The target was a DNA-binding MarR family transcriptional regulator from Desulfovibrio.

Target sequence: MPFPCILLQIRKTDRQLSQMYGRYLAKSGMRSTQYGLLRAIAAMPEPFITDIGRALSMDQTTVTRNVEKLEKAGLVETGPNPNDTRKKMVRLSAYGKACLDAAEPHRAEAQQRILDGLGEEEAQQLLRLLAKVSDLAQQ

Starting minibinder: MSEREIVEELAEIYLKLRKKLERIEKSGKYSEEEKKRYREKLKKFQEFYSGVVKKVLKKAFGDDDEEDEQ

Folding the sequences together gives this model.
């Protein structure tokens, strides 16, 4: 019997986990994509649109459109780039950070359910194996 | 008070209520009935808060951007 396809198994698991985490995040009123954008912006010290796209593997047109919508909602702000006044840096507003912080416990709850089912040792082992596979894929 | 300022205050209140419940759950000073009352209060506020956030984001993102994330 041939060895099962690792890529397809990962894609299936990714979809199932994304759906699960999305159900938990919905308790904060956010969709998973909206949460992911806010989290990526928060992780960097005033990123450009290109930085956000790179972090999330999203094209620049999609990132620009979504950032504009988040700005209209008041969750993010753009500011002048001191090195190039035509480029704008993106940051969370105080309200955007408050919304992100209010959503984080729900993401953590989803994670805790996985940890409870696997046990901490197996969860750590899973993460190490995924990192090893990622390194092999980058060679 | 703008809609943005209202949502920001609601998010801060929600975080404070969650932290208060965590302390109540760990404390030996509260009965299970009292803990249940706080859990129910937090759940009602969570439902209200999440509805407000969802409405704000729906206005900004529209129905077309609410397509499945799959």
């Amino acid at each position: 019997m041939p060895f099962p396809c690792i890529l397809l198994q990962i894609r299936k698991t990714d979809r199932q986990l994304s759906q699960m985490y999305g159900r938990y995040l919905a308790k904060s009123g956010m969709r998973s994509t909206q949460y992911g954008l806010l989290r990526a912006i928060a992780a960097m010290p005033e990123p450009f649109i290109t930085d956000i796209g790179r972090a999330l593997s999203m094209d620049q047109t999609t990132v620009t459109r979504n950032v504009e919508k988040l700005e209209k909602a008041g969750l993010v702000e753009t500011g002048p780039n001191p090195n190039d006044t035509r480029k704008k840096m993106v940051r969370l507003s105080a309200y955007g950070k408050a919304c992100l912080d209010a959503a984080e416990p729900h993401r953590a709850e989803a994670q805790q359910r996985i940890l409870d089912g696997l046990g901490e040792e197996e969860a750590q082992q899973l993460l190490r194996l995924l990192a090893k596979v990622s390194d092999l894929a980058q060679q | 008070m703008s809609e943005r300022e209202i949502v920001e205050e609601l998010a801060e209140i929600y975080l404070k209520l969650r932290k208060k419940l965590e302390r109540i759950e760990k404390s030996g000073k509260y009965s299970e009935e009292e803990k249940k009352r706080y859990r129910e209060k937090l759940k009602k506020f969570q439902e209200f808060y999440s509805g407000v956030v969802k409405k704000v984001l729906k206005k900004a993102f529209g129905d077309d951007d609410e397509e499945d994330e799959q």

All structures and binding outcomes here were estimated by computation, and none was measured.

In the first step, the p.Glu67Arg variant showed essentially unchanged predicted binding and was set aside. Glu67, in the binder's tail loop, had only grazed the target's Arg31, and the arginine found no lasting partner.

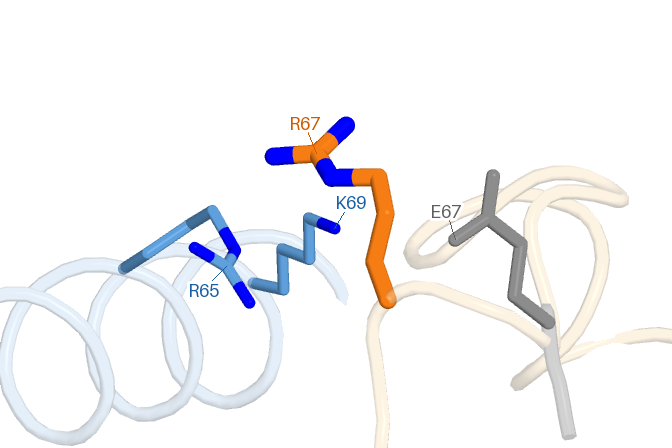
The p.Glu67Arg change near target Arg65 and Lys69, with the old side chain in gray overlaid on the new pose, the new one in orange and target residues in blue. The close-ups each come from a single predicted structure, whose polar contacts are dashed; the discussion ignores those that don't recur across predictions.

Modelled binding after p.Asp68Ala remained comparable, so the starting design stayed. At this neighboring tail position, neither the acid nor the small alanine held on to the target.

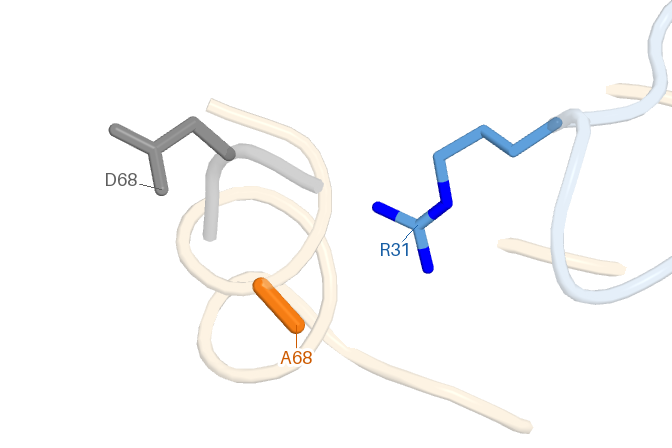
The p.Asp68Ala change near target Arg31.

Together, p.Arg4Ala, p.Gln46His, p.Leu57His and p.Gln70Tyr were predicted to be unfavorable for binding and were dropped. The variant could not be placed reliably, leaving us only the old contacts. Arg4, on the binder's first helix, had paired with target Glu77, while Leu57, on the second, had rested against target Met30, Gln34 and Leu75. A polar histidine may have suited that largely greasy patch poorly.

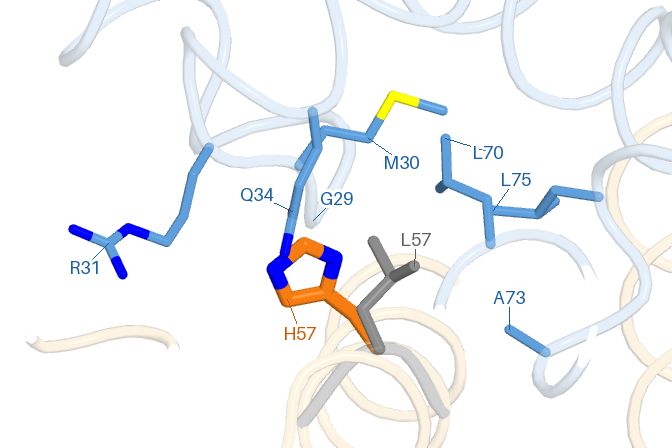
The p.Leu57His change, overlaid on the earlier pose, among target Met30, Gln34 and Leu75.

With p.Arg4Phe, p.Ala11Asn, p.Val56Asp and p.Asp68Trp in place, the binder was expected to bind far better, and this became the best design so far. In a shifted pose, Phe4 lay against target Gly74 and Tyr95. Asn11 on the first helix and Asp56 on the second made hydrogen bonds to target Asp101 and Tyr95, respectively, which their nonpolar predecessors could not offer. In the tail, the broad Trp68 ring covered target Thr33, Gln34, Asn66, Lys69 and Leu70. Any of these could have contributed.

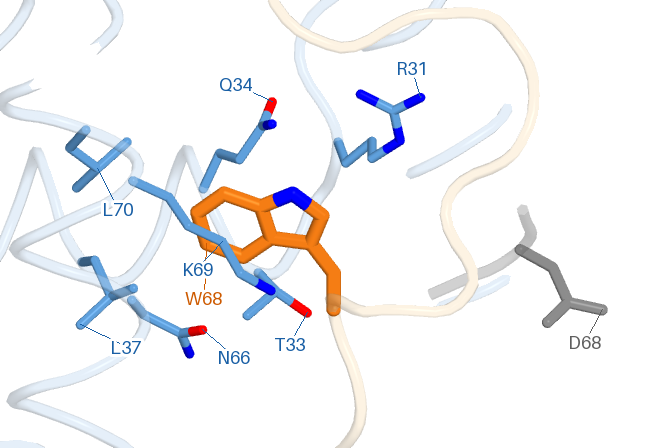
The p.Asp68Trp change beside target Thr33, Gln34, Asn66, Lys69 and Leu70, with the old binder overlaid on the new pose.

The next mutant carried p.Phe4Met, p.Leu57Ala, p.Phe61Val and p.Glu67Asp; predicted binding was greatly diminished, and it was discarded. No dependable pose emerged. On the second helix, Leu57 and Phe61 had covered the target around Met30, Ala73 and Leu75, so shrinking both probably removed useful hydrophobic packing.

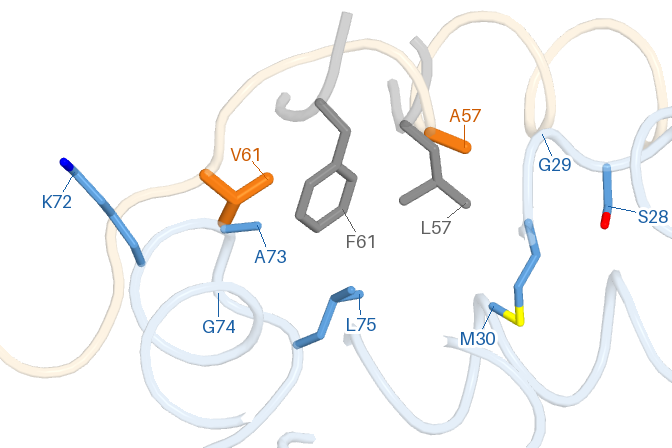
The p.Phe61Val and p.Leu57Ala changes, overlaid on the earlier pose, near target Met30, Ala73 and Leu75.

The p.Tyr49Phe variant showed better predicted binding and became the best design so far. On the second helix, Tyr49 had touched target Ala102 and hydrogen-bonded to the backbone of Ala98. Phenylalanine gave up that bond and settled against both alanines. This small nonpolar surface apparently preferred a plain ring, perhaps because burying a hydroxyl cost more than its bond repaid.

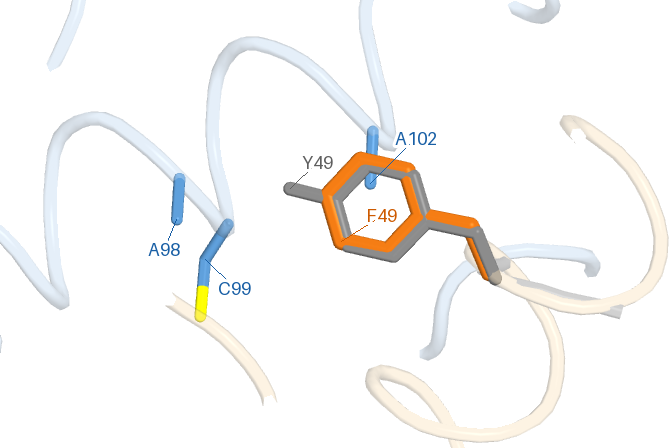
The p.Tyr49Phe change beside target Ala98, Cys99 and Ala102.

Computed binding after p.Ser50Ala remained comparable, and serine was retained. This second-helix residue traded hydrogen bonds with target His106 and the Lys27 backbone for packing against Ser28, suggesting that those bonds were dispensable.

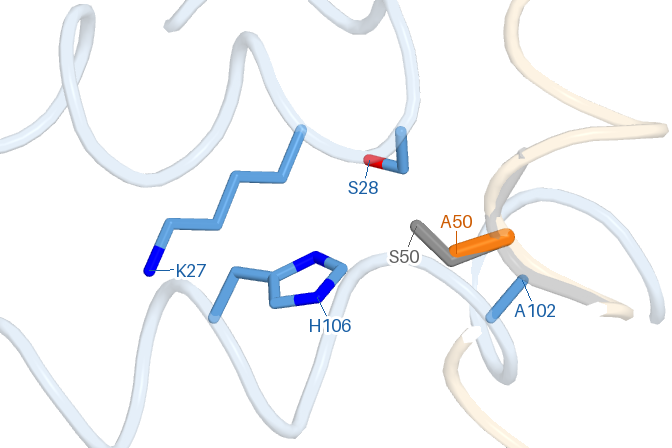
The p.Ser50Ala change near target Lys27, Ser28 and His106.

The combination of p.Glu8Arg, p.Tyr14Phe, p.Phe61Tyr and p.Glu67Leu was strongly unfavorable for predicted binding and was dropped. On the first helix, Arg8 lost the glutamate's hydrogen bond to the target's Tyr95 backbone, while position 14 stayed peripheral. Tyr61 kept target Ala73 and Leu75 but let go of Gln34 and Lys69. Such losses may have outweighed Leu67's closer contact with that lysine.

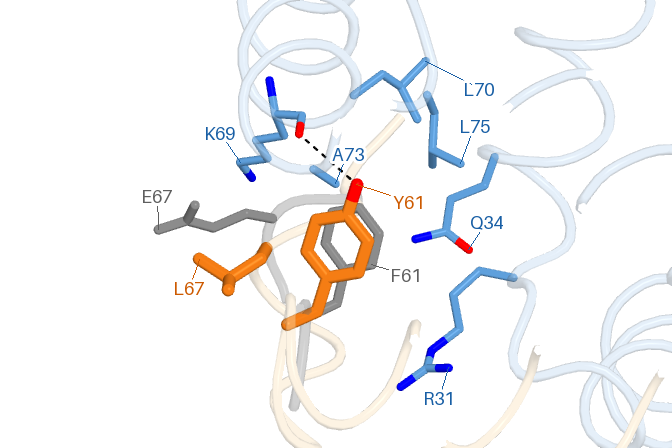
The p.Phe61Tyr and p.Glu67Leu changes near target Gln34, Lys69, Ala73 and Leu75.

With p.Phe4Val in place, the binder was expected to bind about the same, and phenylalanine stayed. The smaller valine no longer reached target Gly74 but still met Tyr95, so a large ring seemed unnecessary here.

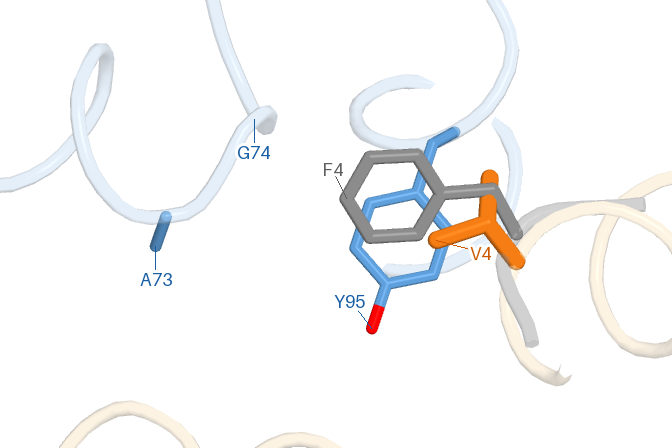
The p.Phe4Val change beside target Gly74 and Tyr95.

Another mutant combined p.Glu8Gln, p.Leu57Ile, p.Phe61Met and p.Asp63Tyr; modelled binding was diminished, and it was not kept. Gln8 lacked the bond to the target's Tyr95 backbone, Ile57 lost target Met30, and Met61 only skimmed the surface the ring had covered. New contacts from the tail's Tyr63 to target Arg31 and Gln34 evidently did not compensate. Shape may have mattered as much as hydrophobicity.

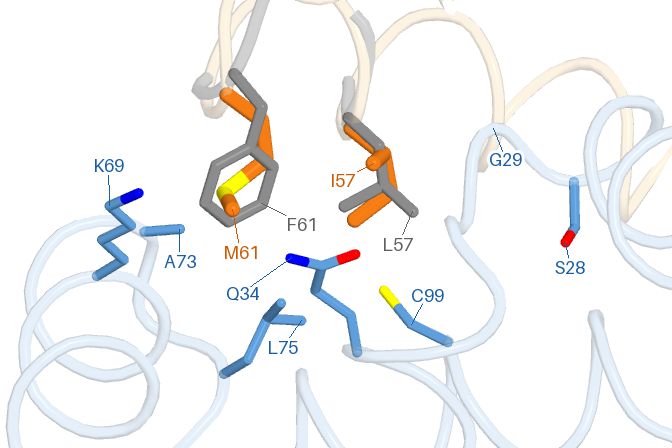
The p.Leu57Ile and p.Phe61Met changes near target Gly29, Gln34, Ala73 and Leu75.

The p.Gln46His variant showed essentially unchanged predicted binding, so glutamine remained. From the second helix, both side chains hydrogen-bonded to the target's Ala102 backbone and touched Pro105. Histidine replaced a hydrogen bond to target His106 with packing against it and Ala102, apparently an even exchange.

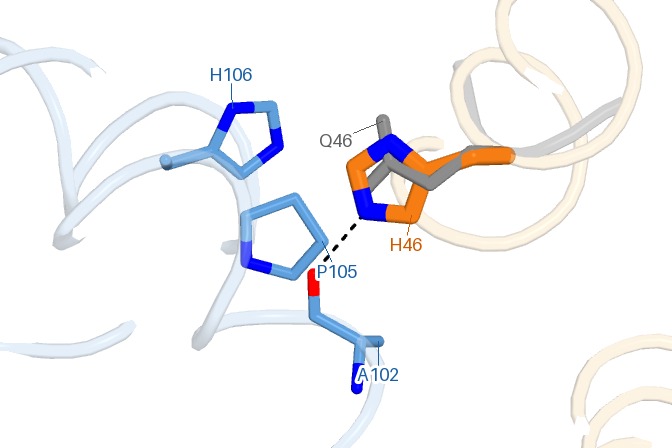
The p.Gln46His change beside target Ala102, Pro105 and His106.

Predicted binding after p.Phe4Gln, p.Glu8Met, p.Asn11Ser and p.Asp56Val deteriorated sharply, and the set was discarded. All four positions still touched the target, but the hydrogen bonds from binder positions 8 and 56 to target Tyr95 vanished, and the shorter Ser11 bonded to the target's Ala98 backbone instead of Asp101. The pose shifted, and binder Gln46 lost its bonds too. These polar contacts may have helped hold the helices in register.

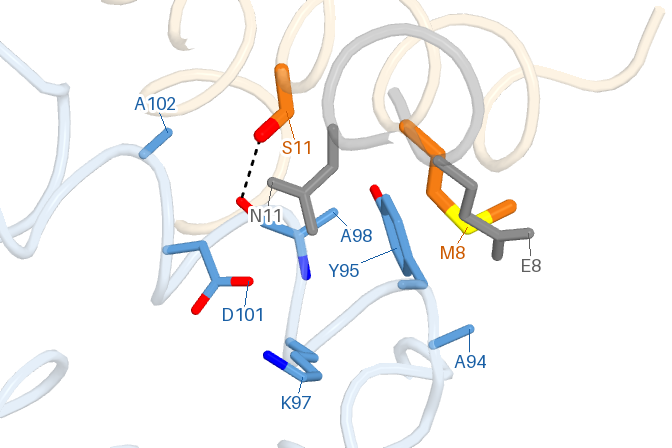
The p.Glu8Met and p.Asn11Ser changes near target Tyr95, Ala98 and Asp101.

Taken together, p.Gln46Ala, p.Phe49Met, p.Phe61Gly and p.Asp65Asn were highly unfavorable for computed binding and went no further. No trustworthy placement was found. The changes removed the rings facing target Ala102 and Leu75, the amide bonded to target His106, and the tail charge paired with target Arg31. Glycine may also have loosened the second helix, though the causes could not be separated.

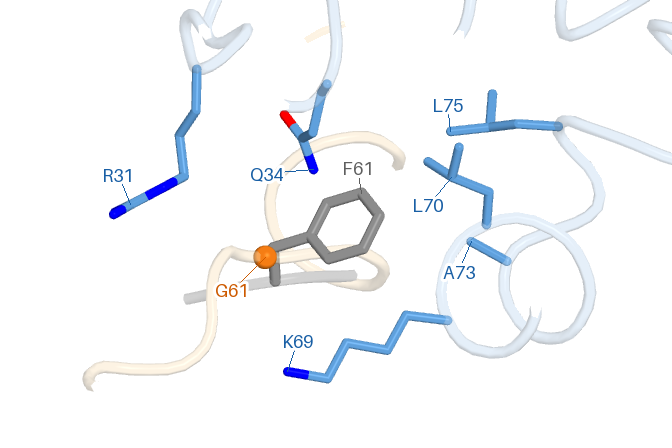
The p.Phe61Gly change near target Gln34, Lys69, Ala73 and Leu75.

With p.Val7Ile, p.Val53Ser, p.Asp56Leu and p.Phe61Tyr in place, the binder was expected to bind far worse, and the best design so far stood. Again the pose was uncertain. Binder Val7 and Asp56 had both met target Tyr95, and Val53, on the second helix, had sat against target Cys99 and Ala102. Adding hydroxyls at nonpolar contacts while removing the aspartate's hydrogen bond was one plausible explanation.

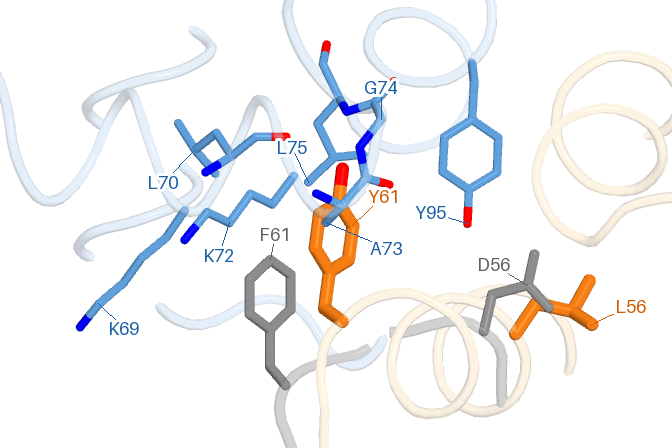
The p.Phe61Tyr and p.Asp56Leu changes, overlaid on the earlier pose, near target Ala73, Leu75 and Tyr95.

The following mutant carried p.Lys54Arg; predicted binding was preserved, and lysine stayed. Both long, basic side chains lay along target Lys27, Ser28 and Gly29. The hydrogen bond from this second-helix position to Ser28 joined the two backbones and survived the swap.

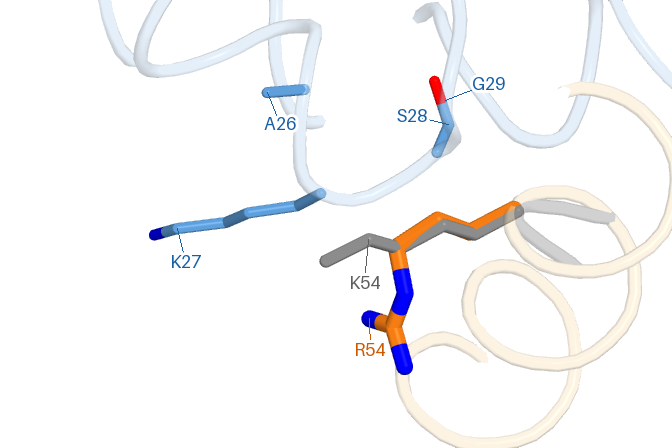
The p.Lys54Arg change beside target Lys27, Ser28 and Gly29.

The variant with p.Phe4Arg, p.Gln46His, p.Asp65Glu and p.Trp68Asp showed better predicted binding and became the best design so far. Arg4 kept contact with target Tyr95 and added a hydrogen bond to the Ala73 backbone. His46 nestled against target Ala102, Pro105 and His106, although that change alone had been neutral, and binder Leu57 now reached target Cys99. Meanwhile, the tail gave up both the salt bridge from position 65 to target Arg31 and the tryptophan's extensive packing. The contacts did not fully explain the gain, but the tryptophan was evidently not essential in this setting.

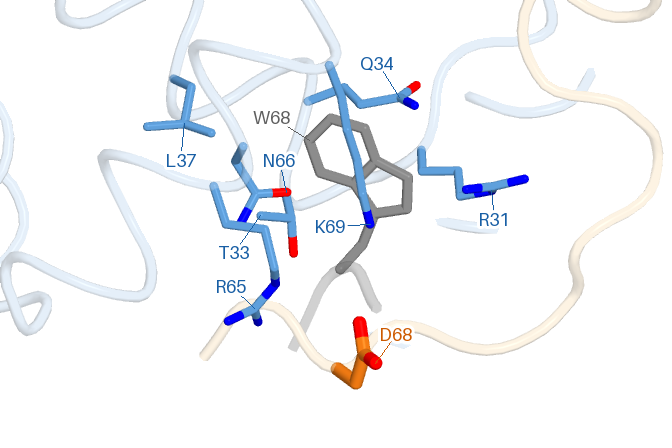
The p.Trp68Asp change near target Arg31, Gln34, Leu37, Asn66 and Lys69.

Modelled binding after p.Phe49Leu, p.Lys54Thr, p.Leu57Phe and p.Glu66Asn deteriorated greatly, and these changes were dropped. Leu49 lost hold of target Ala98 and Ala102, Thr54 retained only target Ser28, and the tail's Asn66 had no stable partner. Phe57 met the same residues as leucine, but the pose shifted, and binder Val7 left target Tyr95. Less bulk at position 49 and more at 57 may have unsettled the fit.

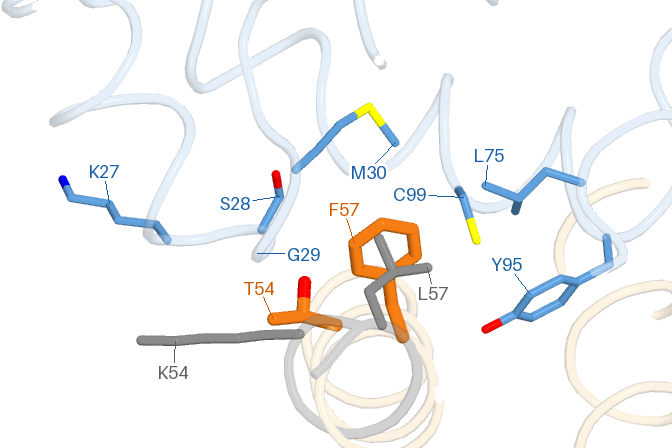
The p.Leu57Phe and p.Lys54Thr changes near target Ser28, Met30, Leu75 and Cys99.

The best design overall therefore carried p.Ala11Asn, p.Gln46His, p.Tyr49Phe, p.Val56Asp and p.Asp65Glu, with positions 4 and 68 back at their original residues. Its interface was modelled with confidence, and it was predicted to bind far better than the start.

Final sequence: MSEREIVEELNEIYLKLRKKLERIEKSGKYSEEEKKRYREKLKKFHEFFSGVVKKDLKKAFGDDEEEDEQ

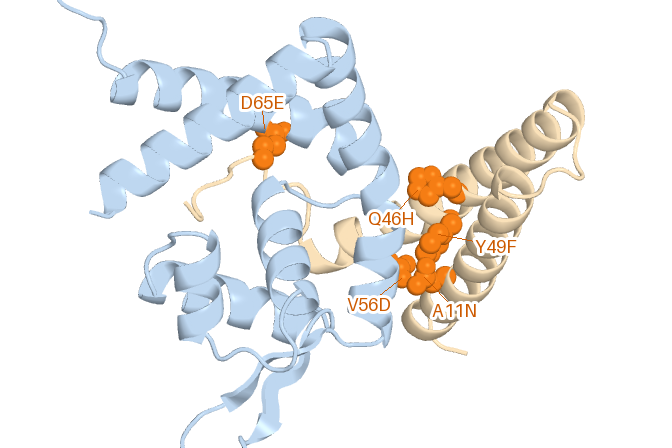
The final complex, with the target in pale blue, the binder in pale orange and side chains that differ from the start as orange spheres.

So what did this target want from a binder? The predictions favored a hydrophobic face on the second helix: Phe49 against target Ala98 and Ala102, Val53 against Cys99 and Ala102, Leu57 against Met30 and Leu75, and Phe61 against Gln34, Ala73 and Leu75. Only the benefit of phenylalanine over tyrosine at position 49 was shown in isolation.

Around that face, the favored designs had polar partners: Glu8 for the target's Tyr95 backbone, Asn11 for Asp101, and histidine or glutamine at 46 for the Ala102 backbone. Asp56 arrived with the large gain, though it held no steady contact in the final model. Binder positions 4, 50 and 54 and tail positions 67 and 68 tolerated the single changes tried. The predictions argued against shrinking the hydrophobic face, making it more polar or stripping away the hydrogen bonds around target Tyr95 and Asp101, though each warning came from changes made in groups.